PcsB is a peptidoglycan hydrolase of Streptococcus pneumoniae, and the target here is its peptidase C51 domain. The site consists of several loops and a short stretch of helix, and the binder is an antibody Fv. All structures and binding effects described here are predicted by computation, and none has been measured. Residues are numbered sequentially along each chain.

Target sequence: SAAAPVRAKVRPTYSTNASSYPIGECTWGVKTLAPWAGDYWGNGAQWATSAAAAGFRTGSTPQVGAIACWNDGGYGHVAVVTAVESTTRIQVSESNYAGNRTIGNHRGWFNPTTTSEGFVTYIY

Starting Fv, the first lead: VH: QVQLVQSGAEVKKPGSSVKVSCKASGYESEEPIDSWVRQAPGQGLEYLGYIVAEYDHTNYNDKFKGRVTITADKSTSTAYMELSSLRSEDTAVYYCARFEFLAGDKESTVWGQGTMVTVSS VL: DVVMTQSPLSLPVTLGQPASISCRSSQSLESSYRPPYLYWFQQRPGQSPRRLIYKVSNRDSGVPDRFSGSGSGTDFTLKISRVEAEDVGVYYCMQAFPNHFTFGQGTKLEIK

Backbone model:
């Protein structure tokens, strides 16, 4: 489904205070790579909704630097988009993909819309 | 195996600041997480914060709200913890500890020797 | 903040006998991932802490198999099957969620 409309133009300033994301989880990996992500956006599946409530734009089109957010009906997953060829062919940097808790490009090129991780939404 | 060596003991007056260094030597991974923990005399351990130097990513214990700053110098493999507006309650041994994720869902932790910081008038 | 509560705080043990240390958290440590991020540390007199157990039950390298960890939810336990003289020290549990490390008060193990 499509993400909610963007409600604000200005990205909130990154805080250096504590975050809620345990080391090695996907949310921690994205917070490390993209410090503009909020400190308390919840599980990966909740990030698109949390970001929209905090005034970030969300949508269905990948962009380099955006946060890909998958909602599988459970905990979900998040990653930072590092390359885009099309809506069905991107690369990301992430942690906790397939049990690998280091941050990196673990998948190469892949189709973000057909993974078992569920619906993908991007935070800009 | 990595070793962590900390700077020497310090005696400070209330209201001043202290900066403790933690230098790594030996084999180093790409993404070490360097954390800081303190222990007041006769007391337990208390977390201060960490840095992932590769990404300049920091995380702090809110209890110290604005008083702690953790930095790193990748060229010298050294992390630093600075605590400002010192009080007598800040008297403690300050430890650095390096945490790493390893292959096979394994983890590694190495501790420095500790740095005694004494705050007295 | 998650408060970690250990019991007992003082644990005198006869050499060769088992020891058990309890750690309770003020809220569940279950997360998106299994197992919970619950750790045990040992601090021998005059030394830096040493990690014994990571993620509830995994022994760190070089830790004797007489040490074991278990638990879930809010209740966790460190067991030593046969206490040896070198086990004297203070034992701490620690949780790492929500990425604010908080330690229990410590349990001082002594040989009586």
């Amino acid at each position: 489904s499509a993400a909610a409309p963007v409600r604000a133009k200005v990205r909130p300033t990154y805080s250096t205070n504590a975050s809620s994301y345990p080391i090695g989880e996907c949310t921690w990996g994205v917070k490390t790579l993209a410090p503009w992500a909020g400190d308390y956006w919840g599980n990966g599946a909740q990030w698109a909704t949390s970001a929209a409530a905090a005034g970030f734009r969300t949508g269905s089109t990948p962009q380099v630097g955006a946060i890909a957010c998958w909602n599988d009906g459970g905990y979900g997953h998040v990653a930072v988009v590092t390359a885009v060829e099309s809506t069905t062919r991107i690369q990301v940097s992430e942690s906790n993909y397939a049990g690998n808790r280091t941050i990196g490009n673990h998948r190469g090129w892949f189709n973000p819309t057909t993974t078992s991780e569920g619906f993908v939404t991007y935070i800009y | 195996q990595v070793q962590l060596v900390q700077s020497g003991a310090e005696v400070k007056k209330p209201g001043s600041s202290v900066k403790v260094s933690c230098k790594a030597s030996g084999y180093e991974s790409e993404e070490p997480i360097d954390s800081w923990v303190r222990q007041a005399p006769g007391q337990g351990l208390e977390y201060l914060g960490y840095i992932v130097a590769e990404y300049d990513h920091t995380n702090y214990n809110d209890k110290f709200k604005g008083r702690v700053t953790i930095t790193a110098d990748k060229s010298t493999s050294t992390a630093y913890m600075e605590l400002s507006s010192l009080r007598s309650e800040d008297t403690a041994v300050y430890y650095c500890a390096r945490f790493e994720f390893l292959a096979g869902d394994k983890e590694s932790t190495v501790w420095g020797q500790g740095t005694m910081v004494t705050v007295s008038s | 903040d998650v408060v970690m509560t250990q019991s007992p705080l003082s644990l005198p043990v006869t050499l060769g006998q088992p020891a058990s240390i309890s750690c309770r958290s003020s809220q569940s440590l279950e997360s998106s991932y299994r197992p919970p991020y619950l750790y045990w540390f040992q601090q021998r007199p005059g030394q830096s802490p040493r990690r014994l157990i990571y993620k509830v039950s995994n022994r760190d390298s070089g830790v004797p198999d007489r040490f074991s960890g278990s638990g879930s939810g809010t209740d966790f336990t460190l067991k030593i099957s046969r206490v040896e003289a070198e086990d004297v020290g203070v034992y701490y549990c620690m949780q790492a969620f929500p990425n604010h490390f908080t330690f229990g008060q410590g349990t001082k193990l002594e040989i009586k």

Initially, the heavy chain covers target Trp28, Thr32, Leu33 and Ile103, while heavy-chain Asp105 and Glu107 form salt bridges with target Arg101. The light chain follows the target loop from Ser20 to Glu25.

Heavy-chain Tyr50→Phe + Lys106→Asp ranks far lower than the start and yields no reliable pose. Tyr50 packs against target Ile23 and hydrogen-bonds to target Trp28, whereas Lys106 has no stable contact. Losing the hydroxyl is a plausible cause, although the charge reversal may contribute.

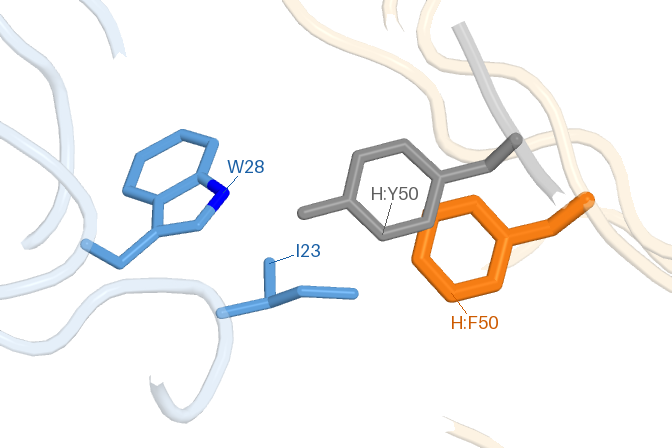
Heavy-chain Tyr50→Phe, with the old side chain in gray, the new one in orange and target Ile23 and Trp28 in blue. In every panel, a dashed line is a polar contact in that particular model; a bond that most other predictions lack is treated as absent in the text.

Heavy-chain Glu31→Asp + light-chain Tyr37→Leu is predicted to diminish binding sharply, and the complex cannot be placed with confidence. In the current lead, Tyr37 rests on target Pro22, and Glu31 packs against target Ile103 and hydrogen-bonds to its backbone. Aspartate, one methylene shorter, may be unable to do both.

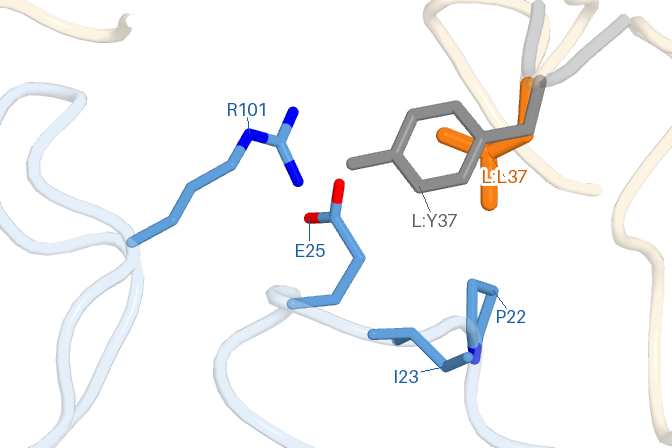
Light-chain Tyr37→Leu beside target Pro22, Ile23, Glu25 and Arg101.

Light-chain Tyr37→Leu + Pro98→Thr leaves the ranking about unchanged and is not kept. Leucine exchanges target Pro22 for Ile23 and Arg101, threonine only grazes target Ser20, and both heavy-chain salt bridges disappear. New heavy-chain hydrogen bonds to target Ser15 and Thr16 may compensate. Tolerance of leucine here points toward Asp31 as the previous mutant's liability.

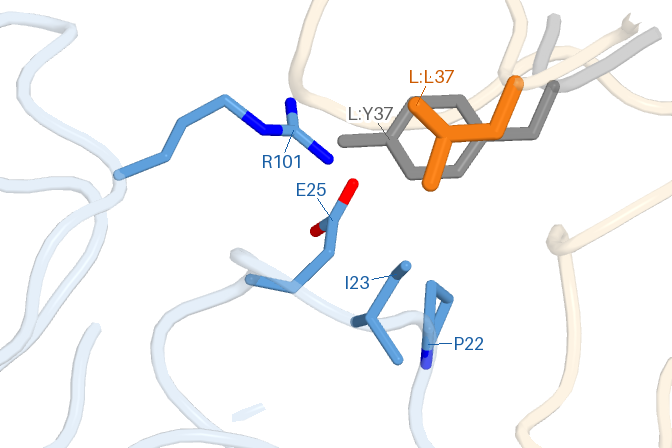
Light-chain Tyr37→Leu with target Pro22, Ile23, Glu25 and Arg101.

With heavy-chain Lys106→Ile + light-chain Tyr37→Met, the modelled interaction gets weaker. Position 106 still has no lasting contact, while methionine lies against target Arg101 instead of Pro22. The Fv shifts and loses heavy-chain contacts, including the Asp105 salt bridge, which may account for some of the decline.

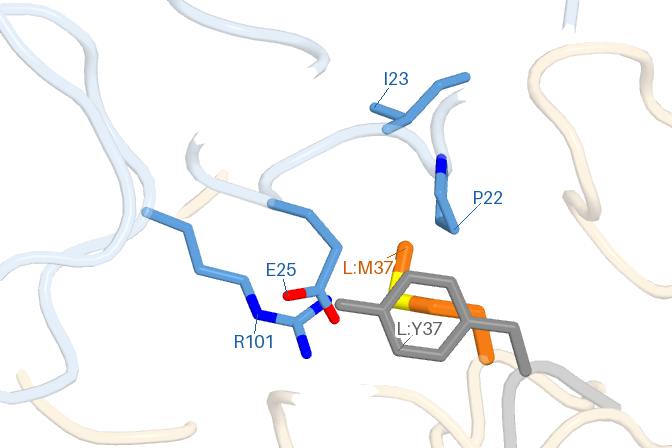
Light-chain Tyr37→Met among target Pro22, Ile23, Glu25 and Arg101.

Light-chain Ser32→Gln + Tyr33→His ranks lower. Ser32's hydrogen bond to target Asn43 and Tyr33's packing on target Glu25 give way to backbone hydrogen bonds with target Tyr75. Neighbouring residues also gain bonds, so the contacts do not readily explain the result.

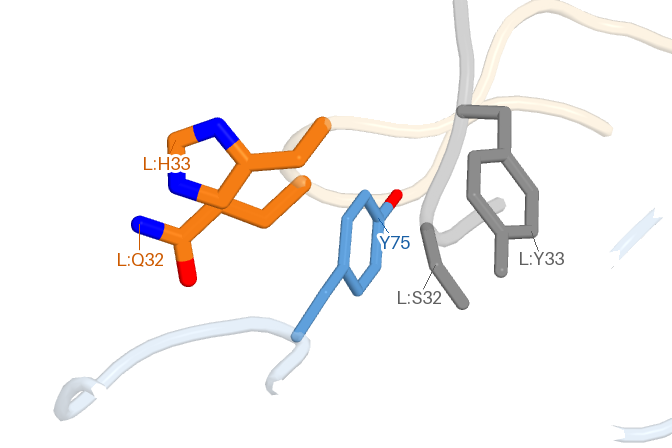
Light-chain Ser32→Gln + Tyr33→His near target Tyr75, with the old binder laid onto the new pose.

Light-chain Arg34→Asn + Phe101→Pro is predicted to boost binding and becomes the current lead. Neither new residue has a stable contact, and the phenylalanine's packing on target Ile23 is lost. The benefit may be indirect, perhaps through proline restraining light-chain CDR3 or through removal of a positive charge.

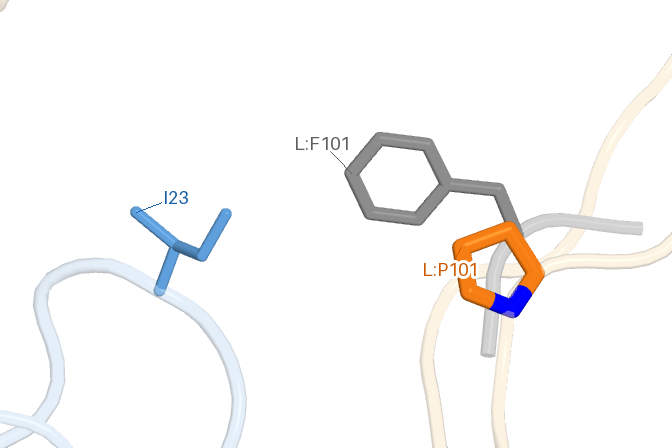
Light-chain Phe101→Pro next to target Ile23.

Heavy-chain Glu31→Gln + Tyr55→Phe + light-chain Pro98→Thr strengthens the modelled interaction, and all three mutations are carried forward. Glutamine preserves glutamate's reach, hydrogen bond and packing at target Ile103, and phenylalanine still covers target Thr32, Leu33 and Ile103. Shedding a charge and a hydroxyl may suit this largely nonpolar patch. In the shifted pose, Thr98 also packs against target Ser20, so no single mutation can take the credit.

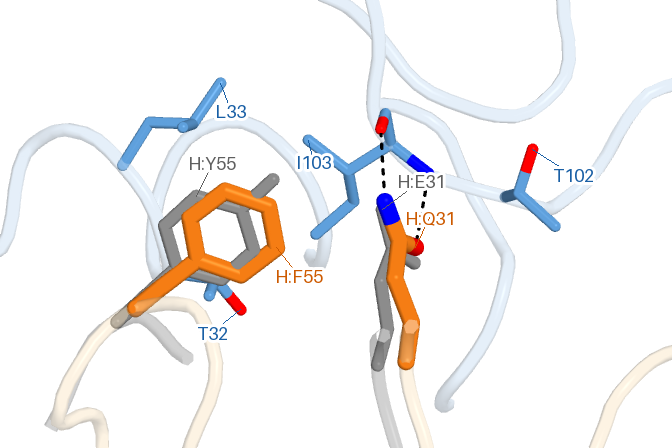
Heavy-chain Glu31→Gln + Tyr55→Phe with target Thr32, Leu33, Thr102 and Ile103.

Heavy-chain Val52→Ile + Lys106→Gly + light-chain Asn99→Ser ranks about level with the current lead, which stands. The larger isoleucine packs against target Trp28, serine keeps hydrogen bonds to target Ser19 and Tyr21, and position 106 remains unengaged. Any gain may be offset as the pose moves and heavy-chain Phe101 leaves target Gly24 and Arg101.

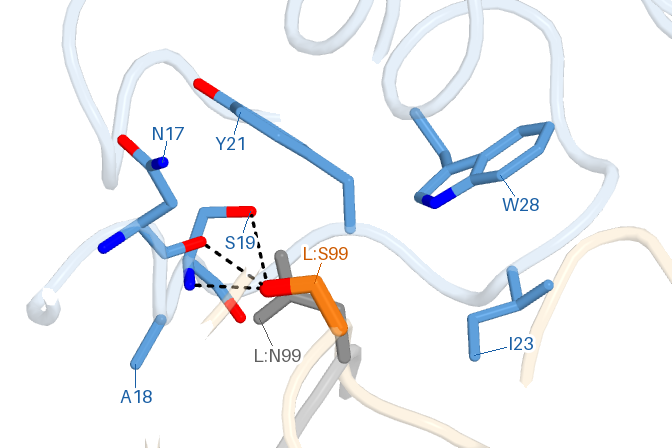
Light-chain Asn99→Ser near target Asn17, Ser19, Tyr21 and Ile23.

Predicted binding diminishes slightly with heavy-chain Thr58→Gly + light-chain Phe97→Leu + Asn99→Tyr. Glycine scarcely reaches the target, and leucine retains the packing on target Pro22. Tyrosine packs against target Ser20 and Tyr40 but forfeits the hydrogen bonds to Ser19 and Tyr21, suggesting that a small polar residue fits this loop better.

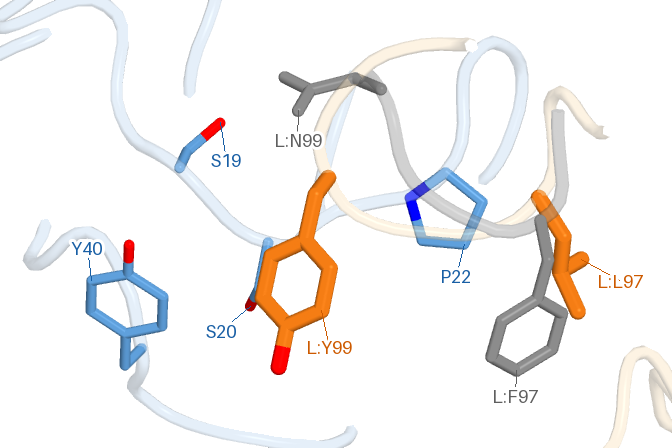
Light-chain Phe97→Leu + Asn99→Tyr with target Ser19, Ser20, Pro22 and Tyr40, the old binder being superimposed on the new pose.

Heavy-chain Gln31→Asn + light-chain Ser32→Gly + His100→Ser ranks far lower. Asparagine keeps the bond to the backbone of target Ile103 but loses the packing, again suggesting that length matters. However, glycine also gives up target Tyr75, and the pose shifts, taking heavy-chain Phe101 off target Ile23 and Gly24. Position 100 has no stable contact before or after.

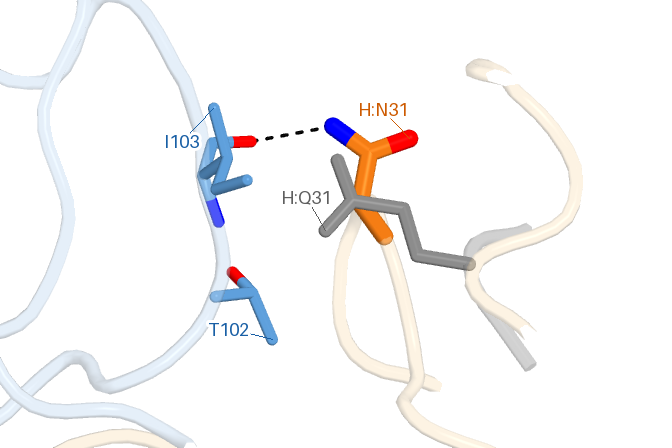
Heavy-chain Gln31→Asn beside target Thr102 and Ile103.

For heavy-chain Gln31→Asp + light-chain Ser32→Gly + Asn99→Ser, the modelled interaction gets much weaker, and no dependable pose emerges. Because Ser99 is tolerated elsewhere, suspicion falls on removing Gln31 from target Ile103 or Ser32 from target Tyr75. Every shortening of heavy-chain position 31 accompanies a large drop, though none is tested alone.

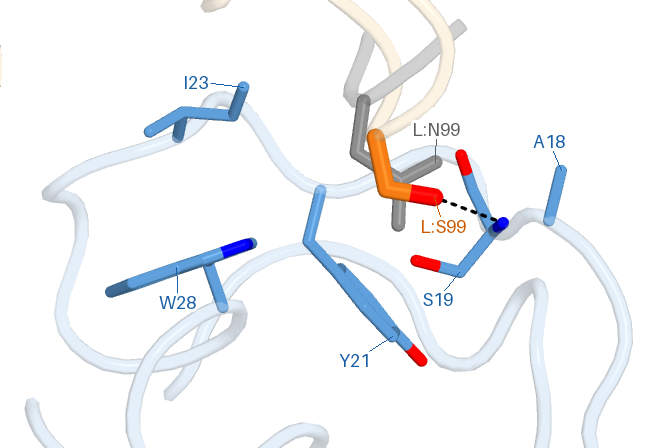
Light-chain Asn99→Ser with target Ala18, Ser19, Tyr21, Ile23 and Trp28.

Light-chain Ala96→Thr + Asn99→Ser makes little difference to predicted binding and is not retained. Threonine, like alanine, only brushes target Pro22 and Ile23. Serine loses asparagine's packing but still bonds to target Ser19 and Tyr21, which appears sufficient.

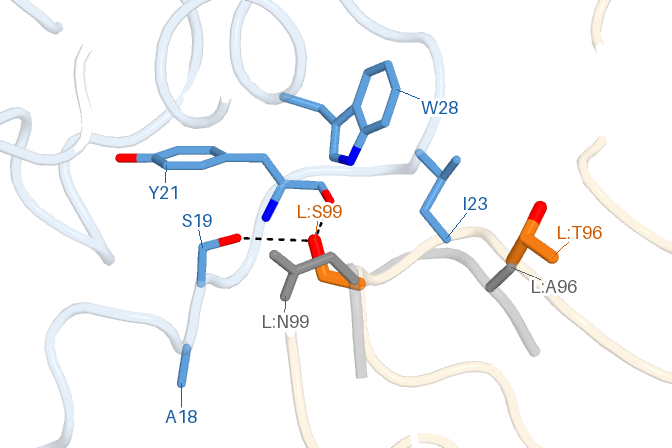
Light-chain Ala96→Thr + Asn99→Ser near target Ser19, Tyr21 and Ile23.

Heavy-chain Val52→Ala + light-chain Thr98→Trp ranks slightly lower. Alanine loses valine's marginal contact with target Trp28, while tryptophan reaches target Tyr40 as well as Ser20. This added surface may not repay a shift that costs the heavy chain its Asp105 salt bridge and some Phe101 packing.

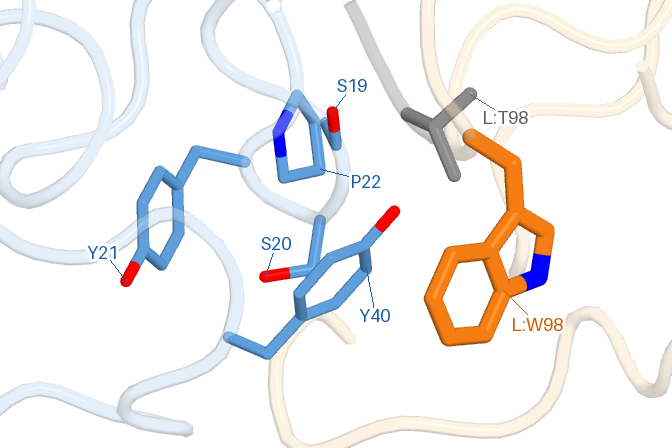
Light-chain Thr98→Trp beside target Ser20, Pro22 and Tyr40.

Heavy-chain Phe99→Leu + light-chain Ala96→Thr is about neutral in the ranking, leaving the current lead in place. Phenylalanine merely skims target Ile23, so leucine presumably sacrifices little by losing touch, and threonine remains peripheral. The pose shifts, with packing on target Trp28 passing from heavy-chain Ile33 to Val52.

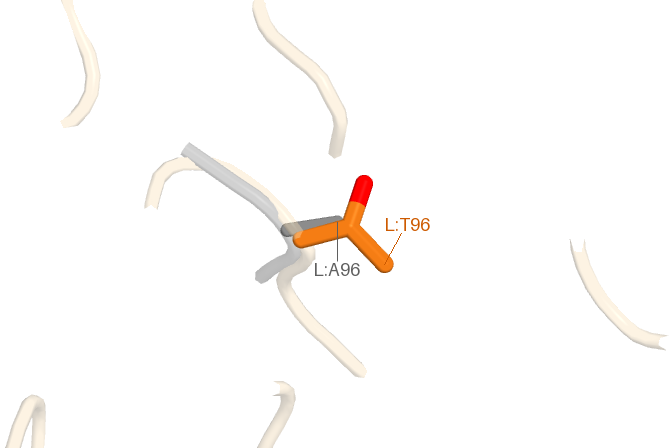
Light-chain Ala96→Thr, with no target residue near enough to be drawn.

Light-chain Asn99→Ser + His100→Ser gives a slight predicted boost to binding and becomes the current lead. Ser99 pairs its backbone with target Ser19 as well as Tyr21, and Ser100 packs against target Ala18, where histidine has no stable contact. Two small side chains may let the loops approach more closely, outweighing the loss of the heavy-chain Asp105 salt bridge and some heavy-chain Phe101 packing.

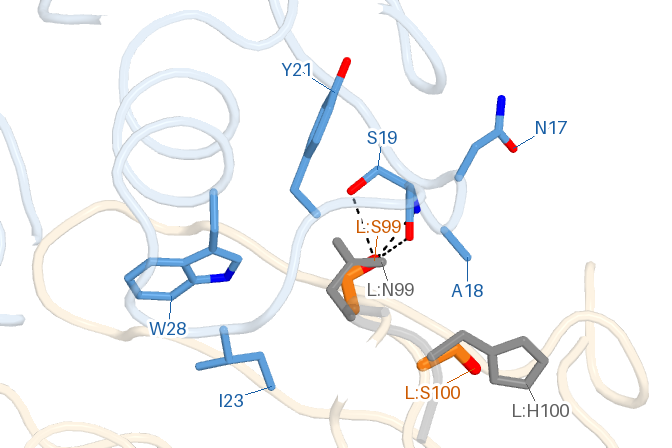
Light-chain Asn99→Ser + His100→Ser with target Asn17, Ala18, Ser19 and Tyr21.

With heavy-chain Val52→Ile + light-chain Ala96→Thr, the modelled interaction gets stronger, and both mutations are kept. Isoleucine maintains the packing on target Trp28, while Thr96 now packs against target Ile23 and shares a backbone hydrogen bond with it. Heavy-chain Phe101 also gains packing on target Gly24, Trp28 and Arg101. Both mutations appear earlier in neutral mutants, so their value may depend on each other or on the newly installed serines.

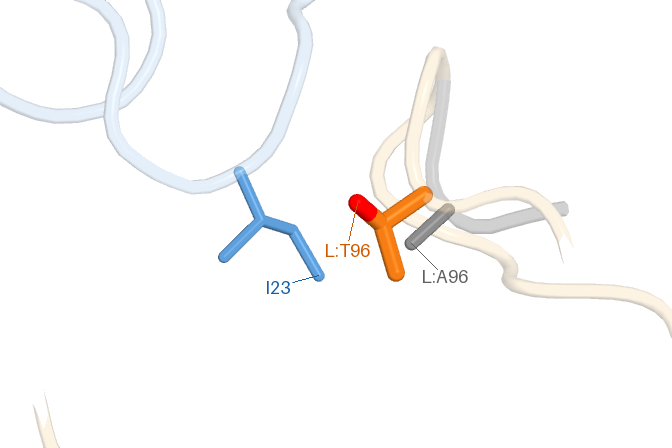
Light-chain Ala96→Thr beside target Ile23.

Heavy-chain Asn59→Met + Phe101→Gln ranks lower than the current lead. Methionine makes fuller contact with target Ala18, but glutamine retains only target Arg101, abandoning Ile23, Gly24 and Trp28. A polar amide is probably a poor substitute for an aromatic ring on this hydrophobic surface.

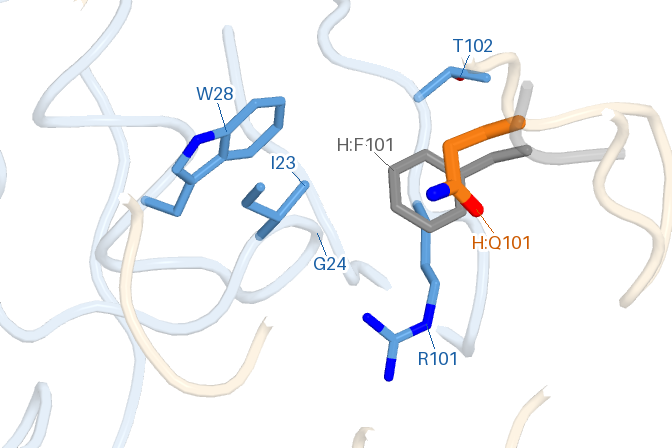
Heavy-chain Phe101→Gln among target Ile23, Gly24, Trp28 and Arg101.

The best design overall is therefore the lead produced by heavy-chain Val52→Ile + light-chain Ala96→Thr, which ranks far above the start and has a confidently predicted interface. It carries heavy-chain Glu31→Gln + Val52→Ile + Tyr55→Phe and light-chain Arg34→Asn + Ala96→Thr + Pro98→Thr + Asn99→Ser + His100→Ser + Phe101→Pro.

Final Fv: VH: QVQLVQSGAEVKKPGSSVKVSCKASGYESEQPIDSWVRQAPGQGLEYLGYIIAEFDHTNYNDKFKGRVTITADKSTSTAYMELSSLRSEDTAVYYCARFEFLAGDKESTVWGQGTMVTVSS VL: DVVMTQSPLSLPVTLGQPASISCRSSQSLESSYNPPYLYWFQQRPGQSPRRLIYKVSNRDSGVPDRFSGSGSGTDFTLKISRVEAEDVGVYYCMQTFTSSPTFGQGTKLEIK

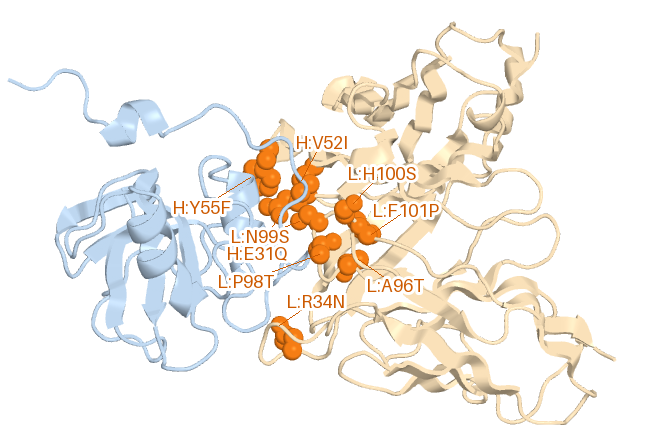
The final complex, with the target in pale blue, the binder in pale orange and side chains that differ from the start as orange spheres.

The predictions favor a hydrophobic heavy-chain core, with Ile33, Ile52 and Phe101 around target Trp28, Tyr50 hydrogen-bonding to it, and Phe55 over target Thr32, Leu33 and Ile103. Heavy-chain position 31 is best served by a polar residue such as glutamine, long enough both to bond to and pack against target Ile103, while acidic heavy-chain residues 105 and 107 complement target Arg101. On the light chain, they favor small polar residues at 96, 99 and 100 along target Ala18 to Ile23, with Tyr37 and Phe97 against target Pro22 and Ser32 and Asn34 bonding to target Glu25. Although the mutations are assessed only in combination, the predictions argue against shortening heavy-chain residue 31, removing the hydroxyl of heavy-chain Tyr50 or the ring of heavy-chain Phe101, replacing light-chain Ser32 with glycine or glutamine, and placing a bulky residue at light-chain position 99.